# Fitting a nanobody to an ImmA/IrrE metallo-endopeptidase

A surface that mixes oily side chains with charged ones poses a chemical problem: a binder has to cover the hydrocarbon without depriving nearby polar groups of their partners. This site, on an ImmA/IrrE family metallo-endopeptidase from Microbacteriaceae, was such a surface, with leucines, isoleucine and valine set among acids, histidines and arginine. All structures and outcomes described here were computed, and none was measured in an experiment.

Target sequence, possibly one domain of the protein: MSIHGSRLDDDLLGMFSPTESRIYFDLRLTPIERRSVIAHELGHAYYGHECDNRANERQANIYAARLLIEPEAYARAEVLSSNAHDIADELGVLEILVSTYREHCLHRVGDTTYTDSRMGAGQWLHRFETAPAHA

Starting nanobody (VHH): QVQLVESGGGLVQAGGSLRLSCAASGSTFSVARTGWYRQAPGKQRELVATISSSGSTYYADSVKGRFTISRDNAKNTVYLQMNSLKPEDTAVYYCRHWIIVDWRYETYWGQGTQVTVSS

Folding the sequences together gives this model.
Amino acid sequence: MSIHGSRLDDDLLGMFSPTESRIYFDLRLTPIERRSVIAHELGHAYYGHECDNRANERQANIYAARLLIEPEAYARAEVLSSNAHDIADELGVLEILVSTYREHCLHRVGDTTYTDSRMGAGQWLHRFETAPAHA
Amino acid sequence: QVQLVESGGGLVQAGGSLRLSCAASGSTFSVARTGWYRQAPGKQRELVATISSSGSTYYADSVKGRFTISRDNAKNTVYLQMNSLKPEDTAVYYCRHWIIVDWRYETYWGQGTQVTVSS
Repeated sequence: MSIHGSRLDDDLLGMFSPTESRIYFDLRLTPIERRSVIAHELGHAYYGHECDNRANERQANIYAARLLIEPEAYARAEVLSSNAHDIADELGVLEILVSTYREHCLHRVGDTTYTDSRMGAGQWLHRFETAPAHA
Repeated sequence: QVQLVESGGGLVQAGGSLRLSCAASGSTFSVARTGWYRQAPGKQRELVATISSSGSTYYADSVKGRFTISRDNAKNTVYLQMNSLKPEDTAVYYCRHWIIVDWRYETYWGQGTQVTVSS
């Protein structure tokens, strides 16, 4: 697996080439944006995706969100602001990864119902400490 | 949806200065890059300057040293300071935002603001 910077077509931020075993990221990305893009493409590589579809994109998004977003950092950022854009800026990730993380974390906290500012860092830390098997 | 509001155009004497503003409103999405373009009558639209979200800049040779692009992230506003203006700078100036949505760039254009430099 190799990672290369390239000037990609028009609207693309990154791509995974399974035949080359290579990730491309667009040279116009800042280092912060690049982190999120590479993590997303690593998700495609991890799952062996060969085509774009909604399921594959969702898997790659979840992979990237778990790779880049630490529970403690998320909890601190959420206390400061519940706005996904503000959280993304604080965490140094693209906003779609914050949105992905929220959706996945809320679903995986089990029986506990969370409210806005009262979910707190402790609940996020506890959730990750009790998560099941490793990949 | 994103709306771009341009301001600061007008009539100015050669050698004068103008400051263009491009404010993004109604958006919570990350603005990855902003560019100023200009189009004089009978000519194709040309890139003037760009600034990335981290502040990295590029200038066309025809404006280098005279124009300065800057951004105020708190206001979601990008400025183009134009000094030592020449009649050749007369054009409609457009701002363009590249916004990252999902894993693609989405592009938005302003309506344009007229800059007229008289000799």

Residues were numbered sequentially along each chain, without an antibody numbering scheme. Each step was compared with the parent sequence, meaning the best design up to that point.

In the starting model, the binder's CDR3 loop made most of the contacts. Its W103 lay among target S36, V37, H40, N61, L94, I96 and L97, with I100 and Y105 covering neighboring surface. From CDR2, S53 hydrogen-bonded to target E33, while CDR1 reached target H85.

## Step 1: position 104

Replacing R with N at position 104, in CDR3, seemed from the prediction to make the nanobody bind less strongly than the parent sequence. The arginine had rested against target D11, and the variant could not be placed reliably. Asparagine is short and neutral, so it may have covered too little of this target loop. The starting sequence was kept.

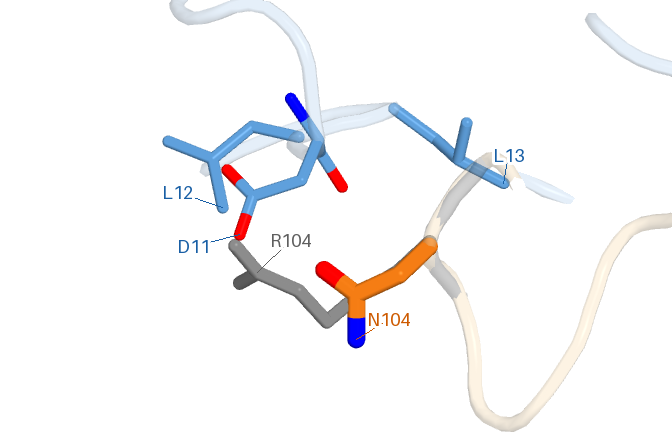
R to N at binder position 104 near target D11, L12 and L13, with the old side chain gray, the new one orange and target residues blue, as in all close-ups. In every panel, a dashed line is a polar contact in that particular model; the discussion ignores those that don't recur across predictions.

## Step 2: position 100

The predicted effect of I to V at position 100, in CDR3, was negative. The isoleucine had touched target L13, E33 and L94, and no dependable pose emerged with valine. Valine is one carbon smaller and plausibly fell short of spanning the two leucines. The replacement was dropped.

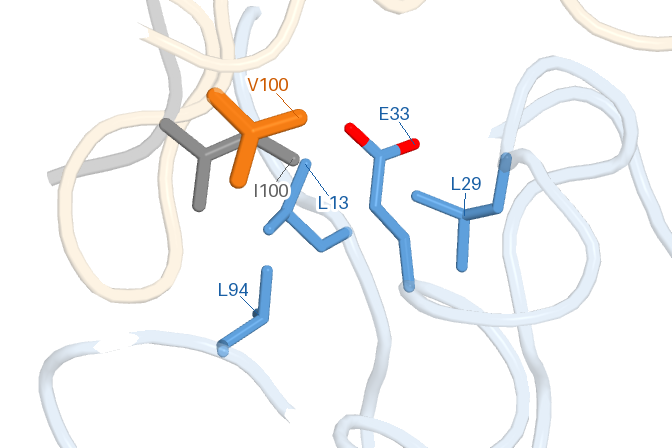
I to V at binder position 100, with target L13, L29, E33 and L94.

## Step 3: position 28

When the binder took on T to R at position 28, in CDR1, the result was a predicted improvement in binding. The threonine had hydrogen-bonded to target H85 through its backbone. Arginine lay against that histidine and formed a salt bridge with target D86, so its reach and positive charge probably supplied the gain. This variant became the parent sequence.

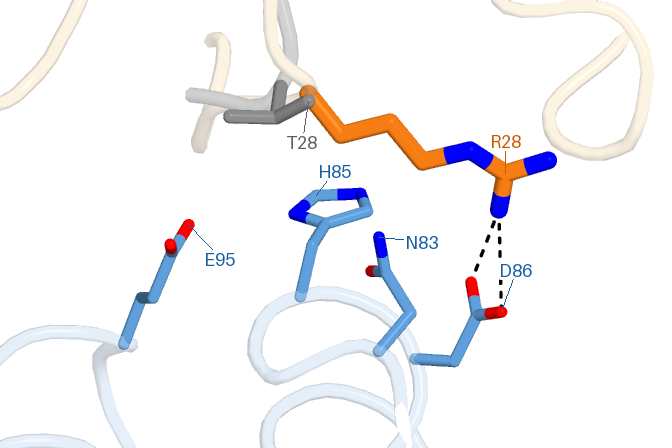
T to R at binder position 28, with target N83, H85, D86 and E95.

## Step 4: positions 32 and 102

Given A to R at position 32 and D to Q at position 102, the variant was expected to fall far short of the parent sequence. Binder A32, in CDR1, had only grazed target E33, and D102, in CDR3, had just brushed target I96. The variant's pose was uncertain. Arginine may have been too bulky for the alanine's place, but such faint contacts did not explain the loss or single out either replacement. Neither was kept.

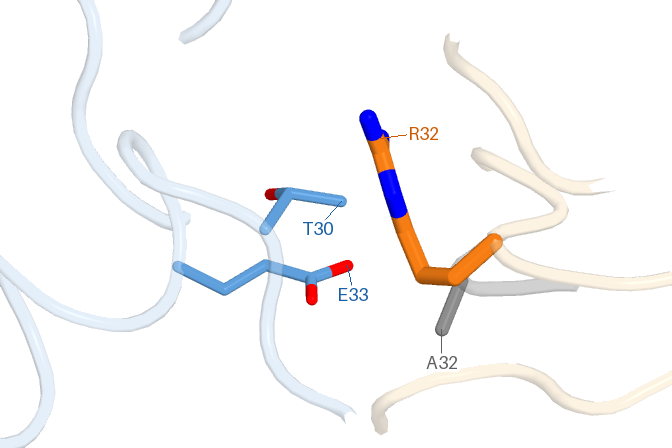
A to R at binder position 32, with target T30 and E33.

## Step 5: positions 29 and 102

If F to L at position 29 and D to Y at position 102 were introduced, binding was predicted to weaken greatly. Binder F29, in CDR1, had made glancing contact with target H85 and E95, and D102 with target I96. No trustworthy complex was obtained. Either original residue might have helped shape its own loop, though the contacts could not show this. The parent sequence stood.

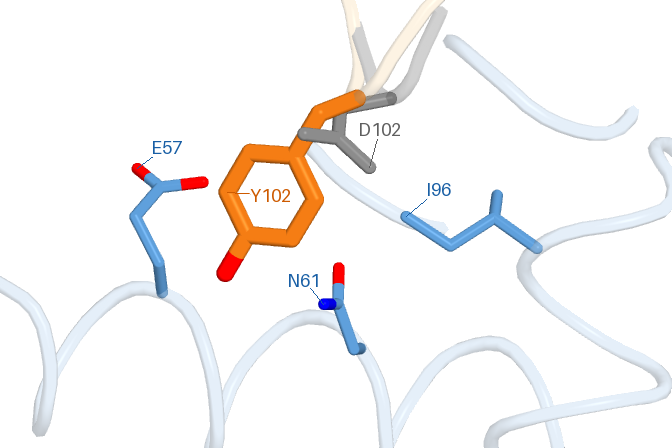
D to Y at binder position 102, with target E57, N61 and I96.

## Step 6: positions 103 and 104

With W to Q at position 103 and R to Y at position 104, the modelled variant appeared to bind far less strongly than the parent sequence. Besides filling its largely hydrophobic pocket, the tryptophan had hydrogen-bonded to target H40 and N61, and backbone to backbone with target L13. Binder R104 had formed a salt bridge with target D11.

The variant found no convincing position on the target. Glutamine can hydrogen-bond but lacks a broad nonpolar face, which made it the likelier cause, although the two replacements were not separated. Both were discarded.

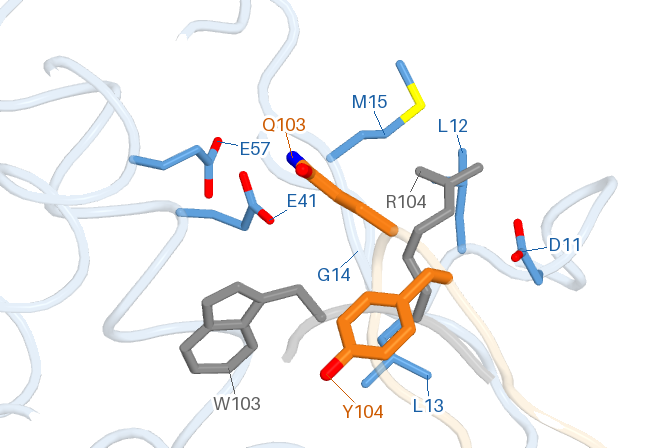
W to Q at binder position 103 and R to Y at position 104, laid onto the earlier design's pose, with target D11, L12, L13, G14, M15, E41 and E57.

## Step 7: position 30

The computed effect of S to N at position 30, in CDR1, was negative. The serine had skimmed target L94 and E95, whereas the asparagine made a backbone hydrogen bond to target H85. Binder V31 gained contact with H85 too, and binder Y105 with target D26 and R28, but binder S53 lost its hydrogen bond to target E33. That lost bond may have outweighed the gains, though the mixed contacts left the cause unclear. The replacement was not adopted at this step.

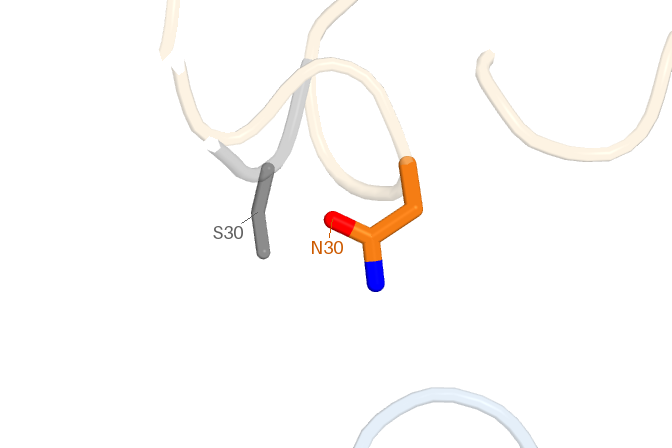
S to N at binder position 30, with the old binder laid onto the new pose and no target residue close enough to be drawn.

## Step 8: position 54

Giving the binder S to D at position 54, in CDR2, brought a predicted improvement in binding. Both side chains sat against target T30, so the contacts offered no explanation. A small, charged residue may simply have suited this polar spot or steadied the binder's loop. The variant became the parent sequence.

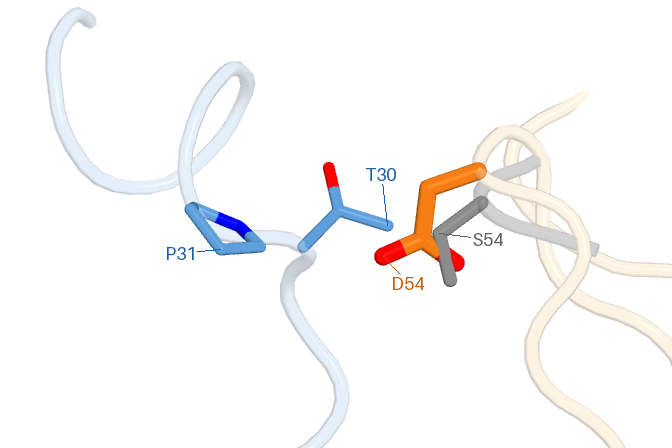
S to D at binder position 54, with target T30 and P31.

## Step 9: positions 30 and 104

Given S to N at position 30 and R to F at position 104, the variant was expected to surpass the parent sequence. Phenylalanine gave up the salt bridge with target D11 but stayed against that residue and extended onto target L12. Binder S30 had lightly touched target H85, and N30 brushed E33 and L94 as well. Elsewhere, binder W103 gained a backbone hydrogen bond with target L13, and Y105 gained contact with target D26.

Together with step 1, this suggested that position 104 benefited from a large side chain, which need not be charged. Phenylalanine was the more plausible contributor, since N30 alone had been unfavorable, but the parent had since changed and F104 was never tested alone. Both replacements were carried forward.

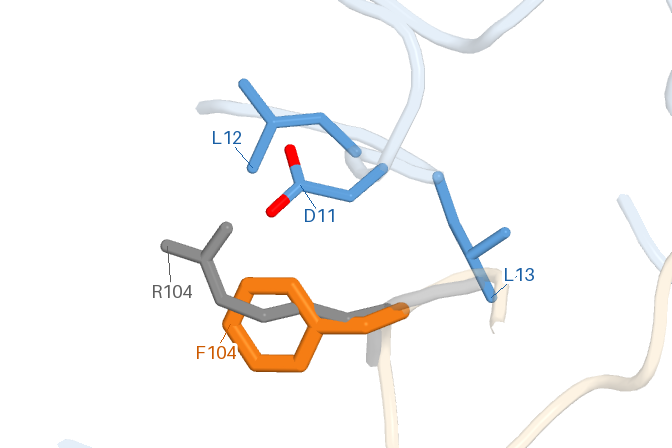
R to F at binder position 104, with target D11, L12 and L13.

## Step 10: position 105

If Y to L at position 105 was introduced into CDR3, binding was predicted to weaken sharply. The tyrosine had spread across target D11, L12, L13, D26 and L29, and hydrogen-bonded to D26. Leucine kept only the backbone hydrogen bond with D11 and contact with L13. Hydrophobicity alone was evidently insufficient where a broad ring with a polar tip could serve both the leucines and the aspartate. Tyrosine was retained.

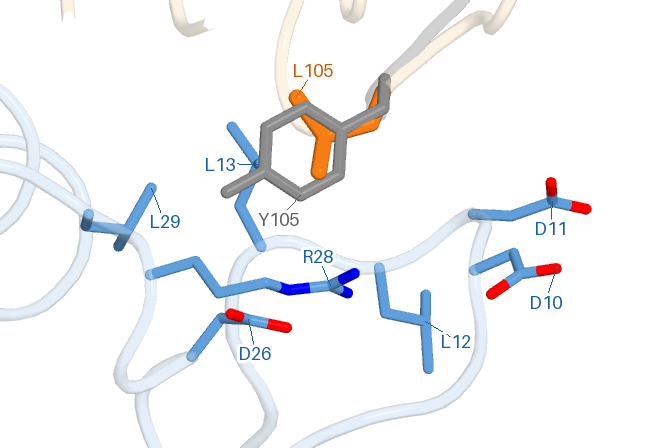
Y to L at binder position 105, with target D10, D11, L12, L13, D26, R28 and L29.

## Step 11: positions 32 and 58

With A to S at position 32 and Y to N at position 58, the variant seemed in the model to bind about as strongly as the parent sequence. Serine turned the alanine's faint contact with target E33 into a hydrogen bond. Binder position 58, in CDR2, had no lasting target contact with either residue. The new bond may only have repaid the cost of displacing water, or the replacements may have offset each other. The parent sequence was unchanged.

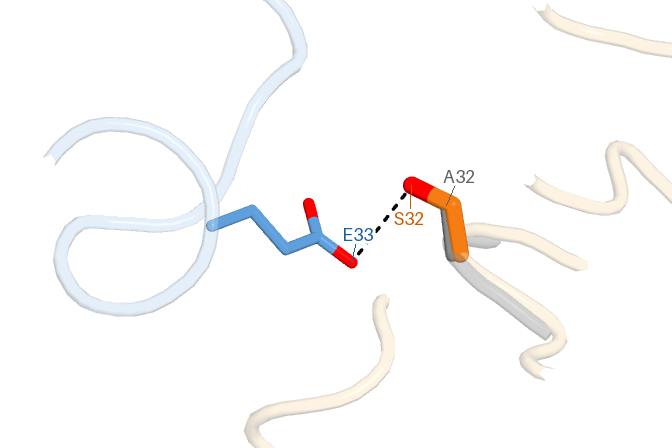
A to S at binder position 32, with target E33.

## Step 12: positions 29 and 105

The predicted effect of F to M at position 29 with Y to L at position 105 was strongly negative. Binder F29 had only just reached target H85, while Y105 had held its broad contact and hydrogen bond to target D26. The variant could not be positioned with any certainty. Losing the tyrosine had been very costly alone in step 10, so this result said little about methionine. Neither replacement was kept.

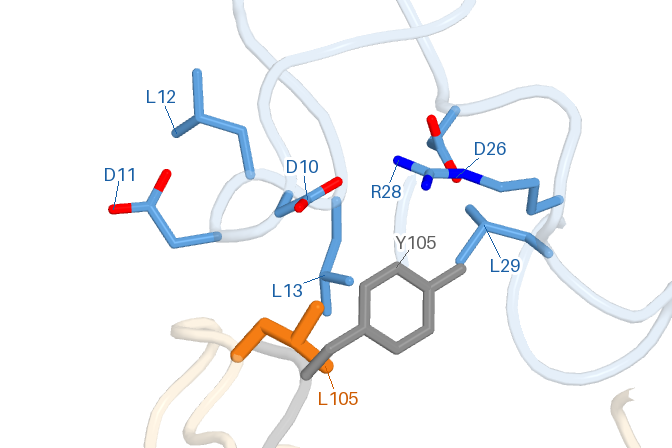
Y to L at binder position 105, with target D10, D11, L12, L13, D26, R28 and L29.

## Step 13: positions 28 and 52

When the binder took on R to T at position 28 and S to R at position 52, the result was a predicted gain in binding. The restored threonine still touched target H85, but the arginine's hydrogen bond to it and salt bridge with target D86 were gone. In CDR2, S52 had scarcely met target T30, whereas R52 lay against it and hydrogen-bonded to the backbone of target R28 and L29. Binder N30 also gained a hydrogen bond to target E95, and binder R33 a salt bridge with target D26.

Arginine's long reach and hydrogen-bond donors suit exposed backbone carbonyls. Since step 3 had favored arginine over threonine at position 28, R52 was the likelier source of the gain, though it was not isolated. Both replacements entered the parent sequence.

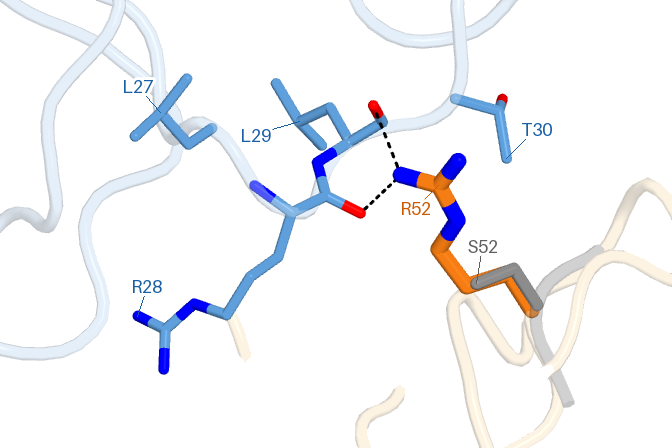
S to R at binder position 52, with target L27, R28, L29 and T30.

## Step 14: positions 52 and 103

Given R to N at position 52 and W to F at position 103, the variant was expected to fall far below the parent sequence. Asparagine lost the backbone hydrogen bonds and only grazed target R28 and T30. Phenylalanine occupied the tryptophan's pocket but no longer hydrogen-bonded to target H40, N61 or L13.

Binder R96 gained a salt bridge with target D10, but the links from binder N30 to target H85, and from binder R33 and Y105 to target D26, were lost. Asparagine's shorter reach and phenylalanine's lack of a ring NH could both have contributed. The pair was rejected.

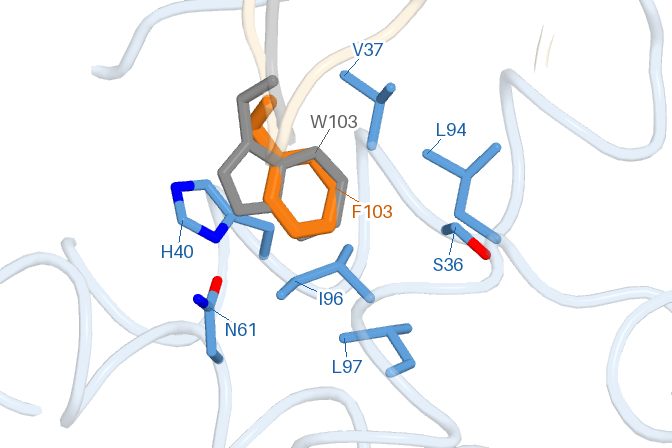
W to F at binder position 103, with target S36, V37, H40, N61, L94, I96 and L97.

## Step 15: positions 52 and 54

If R to L at position 52 and D to F at position 54 were introduced, binding was predicted to weaken greatly. Leucine touched target R28 but had no side-chain donors for the target's backbone, and phenylalanine rested on target T30 as aspartate had. Hydrogen bonds from binder N30 to target H85 and E95, and from binder S53 to target E33, also disappeared. This stretch appeared to prefer polar partners, although the loss could not be divided between the replacements. Neither was kept.

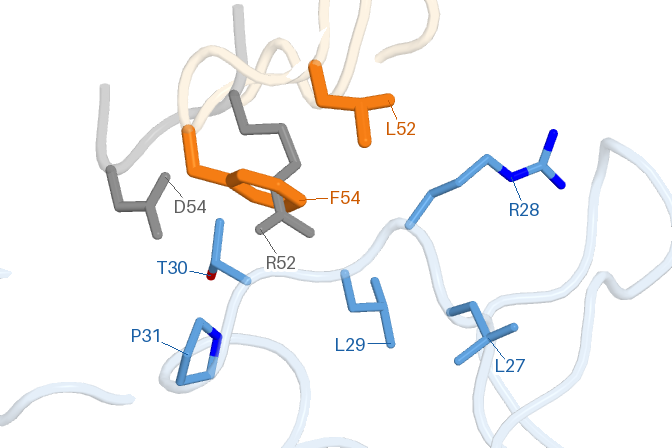
R to L at binder position 52 and D to F at position 54, with target L27, R28, L29, T30 and P31.

## The resulting design

The best design came from step 13. It had a confidently modelled interface and was predicted to bind far better than the start. It carried S to N at position 30, S to R at position 52, S to D at position 54 and R to F at position 104, with position 28 back at threonine.

Final nanobody: QVQLVESGGGLVQAGGSLRLSCAASGSTFNVARTGWYRQAPGKQRELVATIRSDGSTYYADSVKGRFTISRDNAKNTVYLQMNSLKPEDTAVYYCRHWIIVDWFYETYWGQGTQVTVSS

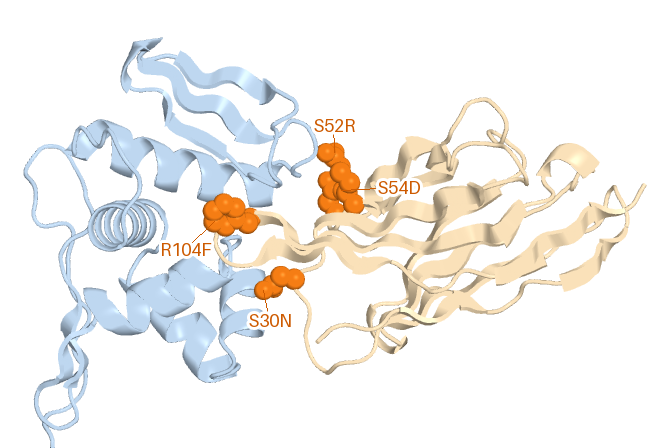
The whole final complex, with the target pale blue, the binder pale orange and the side chains that differ from the start as orange spheres.

## What the target wanted from a binder

The predictions favored a CDR3 core of large side chains, some with polar groups. Binder W103 filled the pocket while hydrogen-bonding to target H40 and N61, and Y105 covered target L12, L13 and L29 while bonding to D26. Isoleucine at binder position 100 spanned target L13 and L94, and a large residue at position 104, finally phenylalanine, met target L12.

Around that core, the predictions favored polar residues: binder R52 for the backbone of target R28 and L29, S53 for target E33, and D54 beside target T30. Binder N30 bonded to target H85 and E95, and binder R33 paired with target D26, though N30 was favorable only in combination. Arginine at binder position 28 helped when introduced but was dispensable alongside R52.

The predictions argued against valine at position 100, asparagine at 104 and leucine at 105. On evidence from paired replacements only, they also discouraged giving up W103 or R52, making positions 52 and 54 hydrophobic, and disturbing F29 or D102. An added hydrogen bond did not by itself assure better predicted binding.